Designing a minibinder for a YqcC family protein, one round at a time

The target is a YqcC family protein from Thalassomonas, and the sequence used may be just one domain of it. The binder is an 84-residue helical minibinder. Every structure and every effect on binding described here was computed by a structure prediction model, not measured at the bench, so whether any of these designs really binds is unknown.

Target sequence: MNTRLHQKTSTLLSRLTTELKHQQLWQLSAVPAKALQSSQPFCCDTLTFEQWLQFVFIPKLGQMAEQKLPLPTNMALCPMAEEAFKHRGQAVAELVDIIGDLDELLSGKRAQTLFVKSS

Starting binder sequence: MSREERREYLKEILEGMANMLYVFGDPDAQELIRFLERLIRRLERGEDVREPIEEYLERVKPYKGSLAYHMVRYLIREVERIEQ

Predicted complex (target, then binder):
Amino acid sequence: MNTRLHQKTSTLLSRLTTELKHQQLWQLSAVPAKALQSSQPFCCDTLTFEQWLQFVFIPKLGQMAEQKLPLPTNMALCPMAEEAFKHRGQAVAELVDIIGDLDELLSGKRAQTLFVKSS
Amino acid sequence: MSREERREYLKEILEGMANMLYVFGDPDAQELIRFLERLIRRLERGEDVREPIEEYLERVKPYKGSLAYHMVRYLIREVERIEQ
Repeated sequence: MNTRLHQKTSTLLSRLTTELKHQQLWQLSAVPAKALQSSQPFCCDTLTFEQWLQFVFIPKLGQMAEQKLPLPTNMALCPMAEEAFKHRGQAVAELVDIIGDLDELLSGKRAQTLFVKSS
Repeated sequence: MSREERREYLKEILEGMANMLYVFGDPDAQELIRFLERLIRRLERGEDVREPIEEYLERVKPYKGSLAYHMVRYLIREVERIEQ
């Protein structure tokens, strides 16, 4: 069990939440419970990608990190984030970086192609 | 990147996507997981993946804005890059 990994994950999730709020991608209203009962993969008929981040991904990974449960060792979230947010341009560079940092922290790989910093 | 390097890169991405669906998806994610596993097997066998991805785009096209839709849109673009 790697306590430093869990702490780093929680920190990145807090940064992700803050940046989603700054980009006006975080909604204050709850989704109806029915929206979380989709019969389609990844709630694709009821949730947008940013809703999935807010109501599914962040709470689940946050719980795993807080409870010091085993964390995923392979993840590729950044490709979908780039597809979902690239139309916003440079304004989402920090958002995409945070998600790339999560992929790299948990899987050792970063599949980021947009807004790549030189260092 | 060579074509073979791009194919190996795509396989690694697909493995990450499939594991993410396994960890964070609900029980109904199995269809999408099977689709990704089919692509992984095709890549391992040296087979093309364009046709199955284009077919699956029609499956997710009604759900624009979803994670699944963005996933398949990414895959379409990566296949196009492999063929250049």

In the starting model, the binder meets the target mainly through helices 1 and 4, with help from the loop before helix 4. On helix 1, M20 lies against the target's M75, L77 and M80, while F24 reaches W52, F57, K60, L61 and P72. In the loop, Y63 covers C44 and D45, G65 shares a backbone-to-backbone hydrogen bond with F49, and S66 sits against C44. On helix 4, L67 meets F42, F49 and W52, and R77 forms a salt bridge with E83. The target thus offers a greasy center with acidic residues along one side. Each round below changes the working design, meaning the best one so far.

Round 1. The substitutions are E4A on helix 1 and L67A, H70Y and Y74A on helix 4. E4 has no steady target contact. L67 touches the target's F42, F49 and W52, H70 touches F49, M80, E83 and A84, and Y74 touches P79 and E83. Entry: E4A, L67A, H70Y and Y74A, binder against the target, a predicted improvement on the working design. All four are carried forward. A67 and Y70 keep the same neighbors as before, while A74 keeps P79 and lets go of E83. The tyrosine at 70 may suit F49 and M80 by adding aromatic surface, but the four changes arrive together and none can claim the credit.

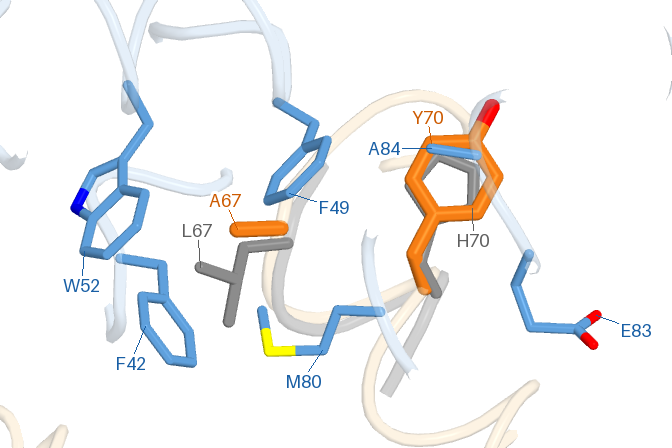
H70Y and L67A beside target residues F42, F49, W52, M80, E83 and A84, with old side chains in gray, new ones in orange and the target in blue. The close-ups each come from a single predicted structure, whose polar contacts are dashed; the text goes by what most predictions agree on, which may be fewer bonds.

Round 2. The substitutions are G25S, near the end of helix 1, and A68L, on helix 4. G25 makes no steady contact, and A68 rests on the target's C44. Mutant G25S, A68L: target binding is predicted to be enhanced, and both changes join the working design. The S25 side chain now hydrogen-bonds to the backbone of F42, and L68 stays on C44. A polar group where there was none, plus a larger greasy side chain, could each help; the round does not separate them.

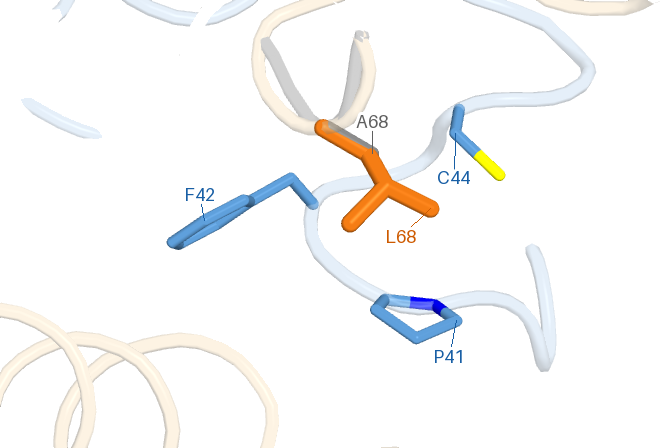
A68L beside target residues P41, F42 and C44.

Round 3. The substitutions are E15W and M17L on helix 1, L32I on helix 2 and R81Q on helix 4. E15 only grazes the target's N74, M17 lightly meets A76, P79 and M80, L32 lies on P41, and R81 hydrogen-bonds to T113. Here the four are examined together, and predicted binding is essentially unaffected, so the working design stays as it was. W15 still only grazes N74, L17 settles on A76 and M80, I32 keeps P41, and Q81 loses T113. Swapping one greasy side chain for another at 17 and 32 probably changes little, and the bond from R81 seems dispensable in this combination.

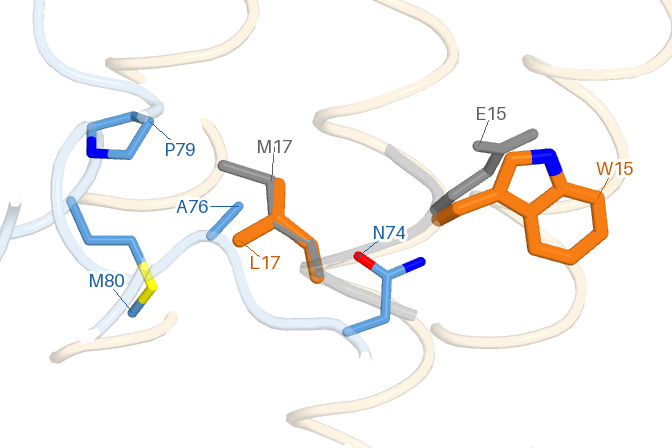
M17L and E15W beside target residues N74, A76, P79 and M80.

Round 4. The substitutions are E15A on helix 1 and S66L in the loop before helix 4. E15 grazes the target's N74, and S66 sits against C44. Entry: E15A with S66L, binder against the target, a large predicted regression from the working design, which is kept unchanged. A15 still grazes N74, but L66 leaves C44 for T46, L47 and T48, and Y9 at the far end of helix 1 loses A111 and T113. The likely reason is size: leucine is much bulkier than serine, and the loop may have to shift to house it.

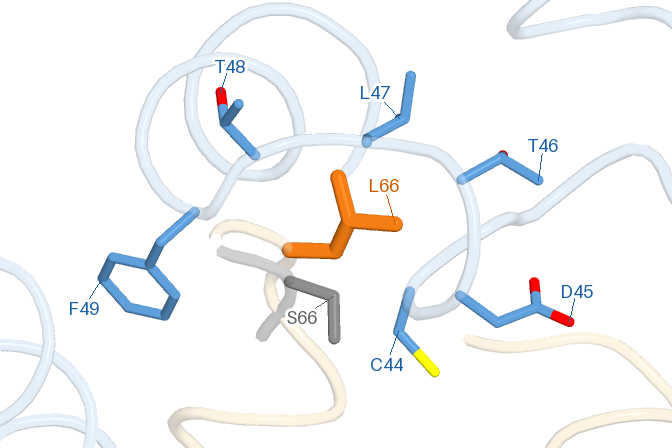
S66L beside target residues C44, D45, T46, L47, T48 and F49.

Round 5. The substitutions are G16Q on helix 1, L32I on helix 2, Y63A in the loop and L68M on helix 4. G16 brushes the target's N74, M75 and A76, L32 lies on P41, Y63 covers C44 and D45, and L68 rests on C44. Mutant G16Q, L32I, Y63A, L68M: target binding is predicted to be diminished, and the working design stands. Q16 gains firmer contact with its three neighbors and a hydrogen bond to S107, and M68 adds P41, yet A63 merely skims C44. Losing the aromatic surface at 63 may outweigh those gains, though the round cannot prove it.

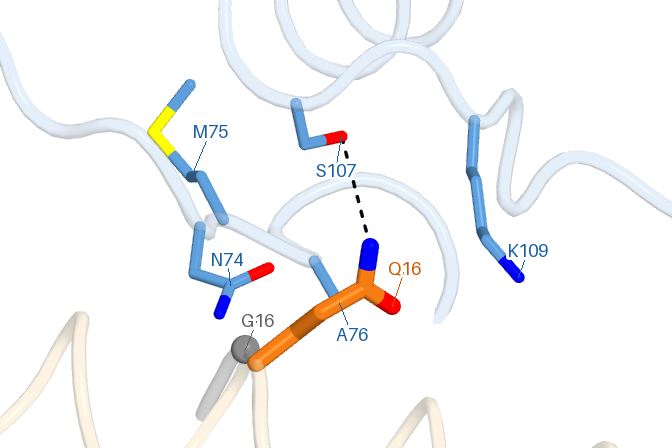
G16Q beside target residues N74, M75, A76, S107 and K109.

Round 6. The substitutions are A67W and R73N, both on helix 4. A67 nestles against the target's F42, F49 and W52, and R73 lies along E83. Here the pair is examined, and predicted binding is strongly diminished by it; neither change is kept. W67 holds F49 and W52, adds M80 and a backbone-to-backbone hydrogen bond with L47, but loses F42. N73 still touches E83, without arginine's positive charge. Tryptophan is probably too large for a position that alanine fills, although the lost charge may contribute.

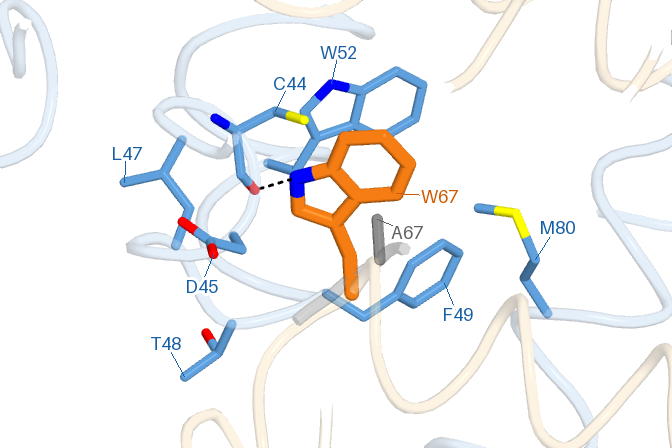
A67W beside target residues C44, D45, L47, T48, F49, W52 and M80.

Round 7. The substitutions are E12N and A18L on helix 1, P27G at helix 2 and L57Y on helix 3. E12 lies against the target's K109; the other three have no steady contact. Entry: E12N, A18L, P27G and L57Y, binder against the target, predicted to be about level with the working design, which is retained. N12 keeps K109, G27 just grazes S39, and L18 and Y57 remain without steady contacts. Three of these positions have little to lose at the interface, which probably explains the flat result. The opposite charges of E12 and K109 do not appear to be essential here.

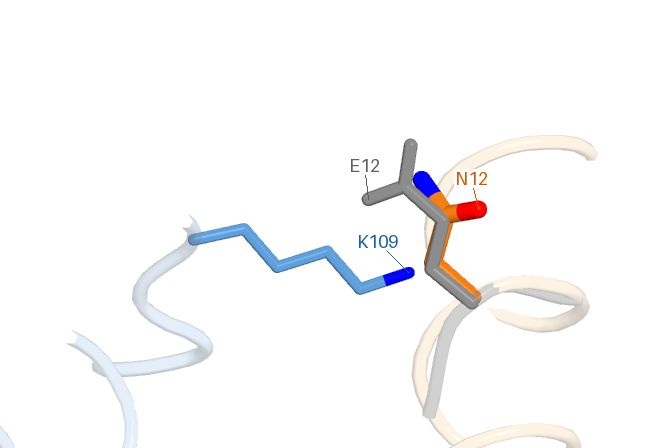
E12N beside target residue K109.

Round 8. The substitutions are N19D on helix 1 and Y63H in the loop. The side chain of N19 hydrogen-bonds to the backbone of the target's N74 and also rests against that residue, while Y63 covers C44 and D45. Mutant N19D, Y63H: target binding is predicted to be about preserved, and the working design does not change. D19 keeps its bond to the N74 backbone and adds one to the N74 side chain. H63 stays on C44 and D45 and hydrogen-bonds to the backbone of C44. Both replacements keep much of the original character, polar at 19 and aromatic at 63, which may be why little is lost.

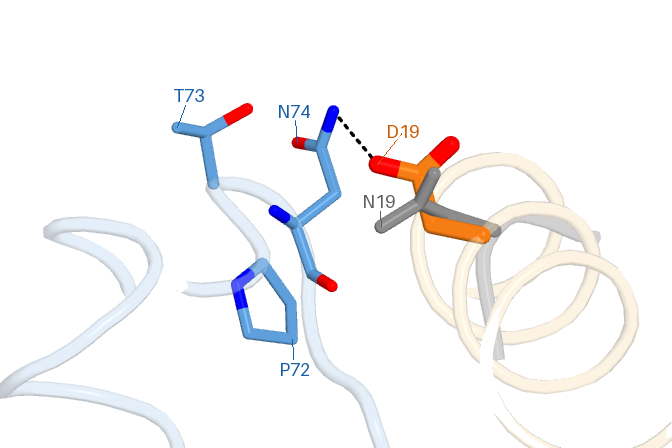
N19D beside target residues P72, T73 and N74.

Round 9. The substitutions are A29L on helix 2 and A67T, Y70R and R77K on helix 4. A29 touches the target's P41, A67 touches F42, F49 and W52, Y70 touches F49, M80, E83 and A84, and R77 forms salt bridges with E82 and E83. Here all four are examined together, and predicted binding is strongly diminished; none is kept. L29 and T67 hold their contacts, R70 retains only A84, and K77 scarcely reaches E83, even as R73 gains a salt bridge there. A charged side chain at 70 is a poor match for greasy F49 and M80, a plausible but not isolated cause.

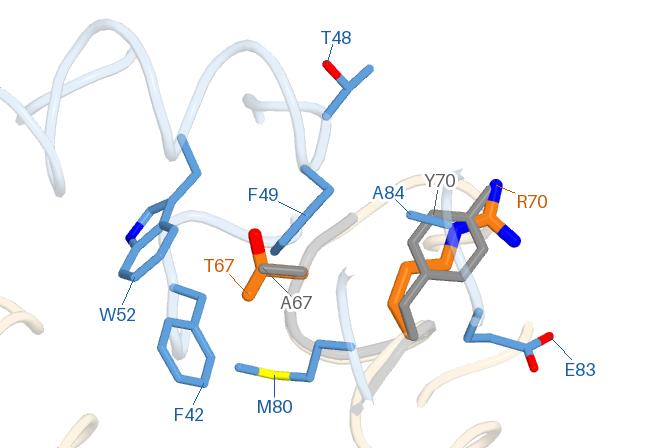
A67T and Y70R beside target residues F42, T48, F49, W52, M80, E83 and A84.

Round 10. The substitutions are N19Y on helix 1, Y63N in the loop and M71W and A74N on helix 4. N19 holds the target's N74 by a hydrogen bond to its backbone, Y63 covers C44 and D45, M71 lies on M80, and A74 meets P79. Entry: N19Y, Y63N, M71W and A74N, binder against the target, a large predicted regression from the working design, which remains in place. Y19 touches the target's N74 without the hydrogen bond. N63 keeps both neighbors and gains hydrogen bonds to C44 and D45, while W71 and the binder's new N74 keep their old partners. The contacts do not account for so large a drop.

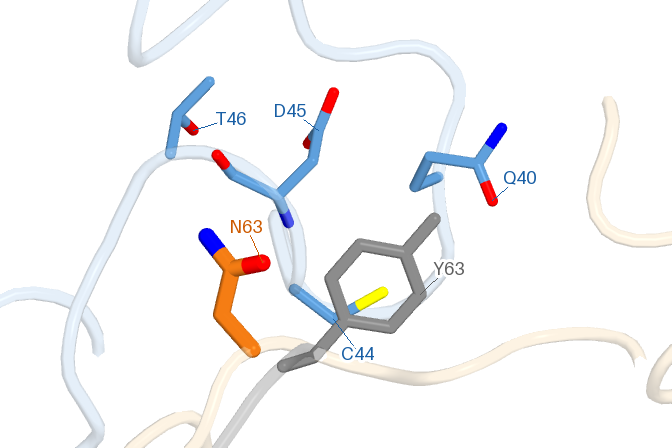
Y63N beside target residues Q40, C44, D45 and T46.

Round 11. The substitutions are E15A and M20Q on helix 1 and Y70L and E78T on helix 4. E15 grazes the target's N74, M20 reaches F42, W52, M75, A76, L77 and M80, Y70 meets F49, M80, E83 and A84, and E78 skims T113. Mutant E15A, M20Q, Y70L, E78T: target binding is predicted to be diminished, and the working design stands. Q20 hydrogen-bonds to the backbones of A76 and L77 but gives up F42, W52 and M80. L70 loses M80, A15 changes little, and T78 has no steady contact. Polar glutamine is probably a poor stand-in for methionine among greasy neighbors, though Y70L may share the blame.

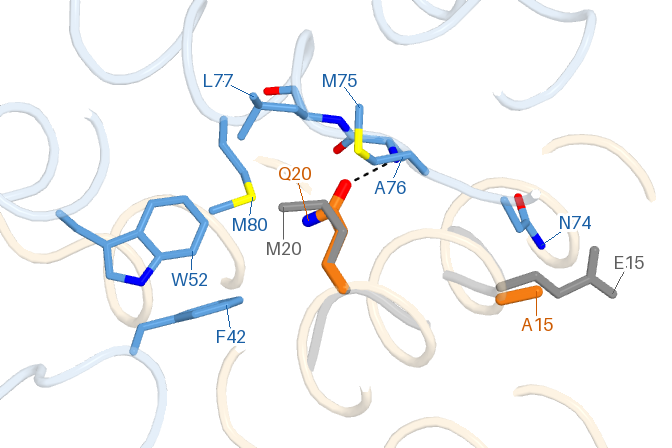
M20Q and E15A beside target residues F42, W52, N74, M75, A76, L77 and M80.

Round 12. The substitutions are Y63M and G65P, both in the loop. Y63 covers the target's C44 and D45, and G65 shares a backbone-to-backbone hydrogen bond with F49. Here the pair is examined, and predicted binding is strongly diminished by it; neither change is adopted. M63 only skims D45, P65 loses the hydrogen bond and grazes T48 and F49, and Y9 loses A111 and T113. Glycine is the smallest residue, and this stretch of loop may not accommodate anything larger, though the loss of tyrosine could also matter.

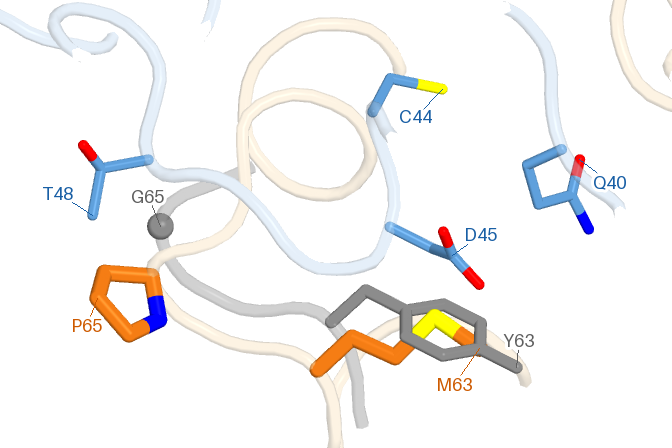
Y63M and G65P beside target residues Q40, C44, D45 and T48.

Round 13. The substitutions are Y63R in the loop and A74F on helix 4. Y63 covers the target's C44 and D45, and A74 rests on P79. Entry: Y63R with A74F, binder against the target, a predicted regression from the working design, which is kept. The R63 side chain hydrogen-bonds to the backbone of D45 but leaves C44, while F74 adds E83 to P79. Arginine brings charge but no aromatic ring, a possible reason for the loss. The extra contact at 74 does not rescue the pair.

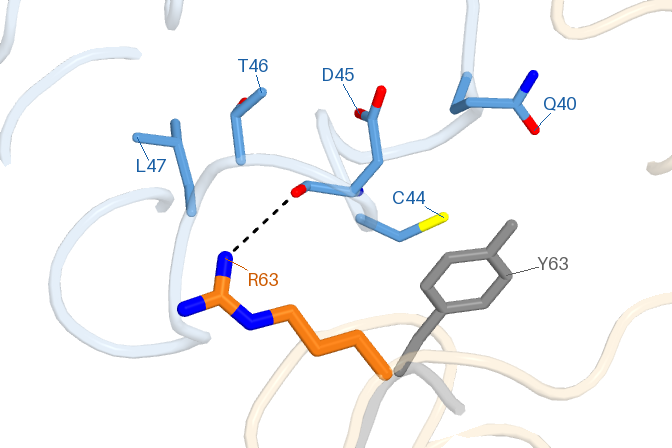
Y63R beside target residues Q40, C44, D45, T46 and L47.

Round 14. The substitutions are Y9Q on helix 1 and D28S on helix 2. Y9 lies against the target's A111 and T113, and D28 against S39. Mutant Y9Q, D28S: target binding is predicted to be about preserved, and the working design stays the same. Q9 is left grazing A111, while S28 keeps S39 and adds Q40. A small polar side chain probably suits the polar residues near 28, and the contacts of Y9 look less critical than their number suggests.

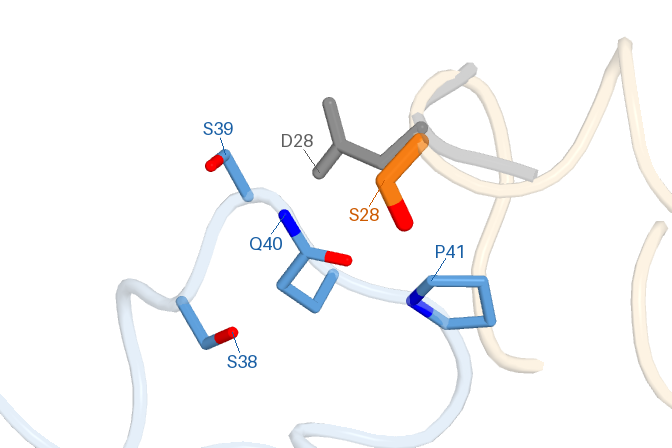
D28S beside target residues S38, S39, Q40 and P41.

Round 15. The substitutions are D28S on helix 2 and Y70F on helix 4. D28 touches the target's S39, and Y70 touches F49, M80, E83 and A84. Here the two are examined together, and predicted binding is essentially unaffected; the working design is retained. S28 and F70 keep every one of those contacts. Phenylalanine differs from tyrosine only by lacking the hydroxyl, so the aromatic ring is probably what counts at 70.

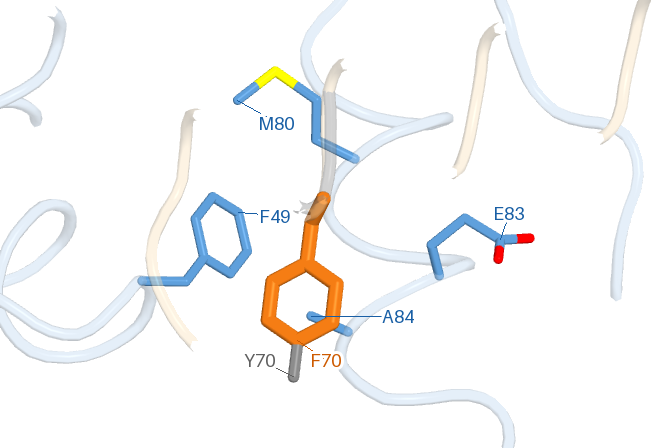
Y70F beside target residues F49, M80, E83 and A84.

Round 16. The substitutions are G65Q and S66F, neighbors in the loop. G65 shares its backbone hydrogen bond with the target's F49, and S66 sits against C44. Entry: G65Q with S66F, binder against the target, a large predicted regression from the working design, which stays as it was. Q65 loses the bond and only grazes T48, F66 moves to D45, T46 and L47, and Y9 again loses A111 and T113. Both new side chains are far larger than the old ones, and the loop probably cannot keep its place around them.

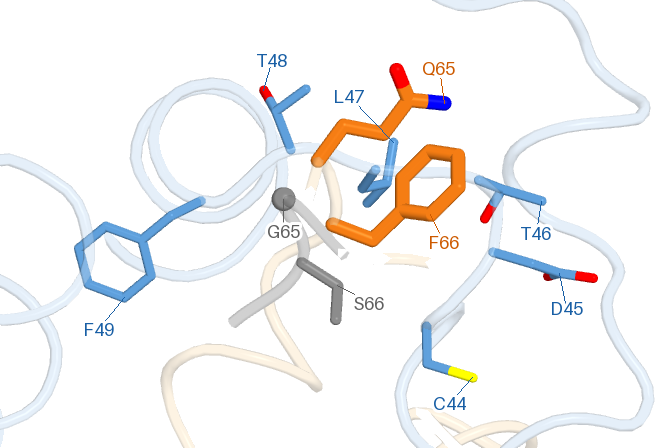
S66F and G65Q beside target residues C44, D45, T46, L47, T48 and F49.

Round 17. The substitutions are E15S and F24N, both on helix 1. E15 grazes the target's N74, and F24 lies against W52, F57 and K60. Mutant E15S, F24N: target binding is predicted to be diminished, and neither change is kept. S15 gains a hydrogen bond to N74, but N24 is left skimming K60, and N19 loses its bond to the N74 backbone. Small, polar asparagine offers little to the aromatic W52 and F57, the likeliest reason for the loss.

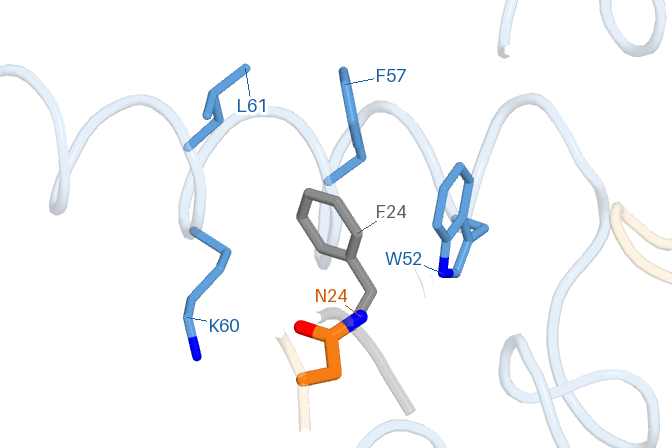
F24N beside target residues W52, F57, K60 and L61.

The overall best is therefore the design that emerged from round 2, carrying E4A, G25S, L67A, A68L, H70Y and Y74A. It is predicted to bind far better than the start, and its modelled interface is confident.

Final binder sequence: MSRAERREYLKEILEGMANMLYVFSDPDAQELIRFLERLIRRLERGEDVREPIEEYLERVKPYKGSALYYMVRALIREVERIEQ

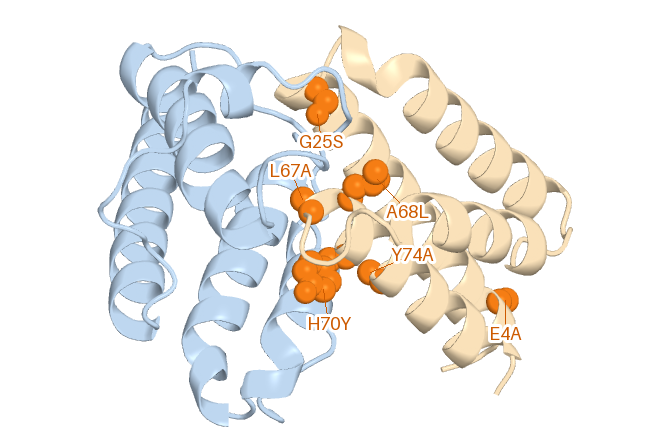
The whole final complex, with the target in pale blue, the binder in pale orange and the side chains that differ from the start as orange spheres.

What does this target want from a binder? The predictions favor a greasy, partly aromatic core: methionine at 20 and phenylalanine at 24 on helix 1, facing F42, W52, F57 and M80, and an aromatic ring at 70 on helix 4, over F49 and M80. Tyrosine and phenylalanine serve about equally at 70, while the rounds with arginine or leucine there do worse. Position 67 appears to want alanine, since the rounds with threonine and tryptophan both fall far behind.

The loop looks least forgiving. Both rounds that replace G65 and both that enlarge S66 are predicted to be far worse, so the advice is to keep them small. At 63, tyrosine or histidine over C44 and D45 is favored; alanine, asparagine, methionine and arginine all appear in losing rounds, always with partners that may share the blame.

Around the edge, asparagine or aspartate at 19 suits the target's N74, and arginines at 73 and 77 suit acidic E82 and E83, though their individual value is untested. Positions 9, 12, 28 and 32 seem more tolerant. The main things to avoid are bulk in the loop, polar or charged side chains over the greasy center, and the assumption that an added contact means better binding: several rounds gain contacts and are still predicted to lose ground.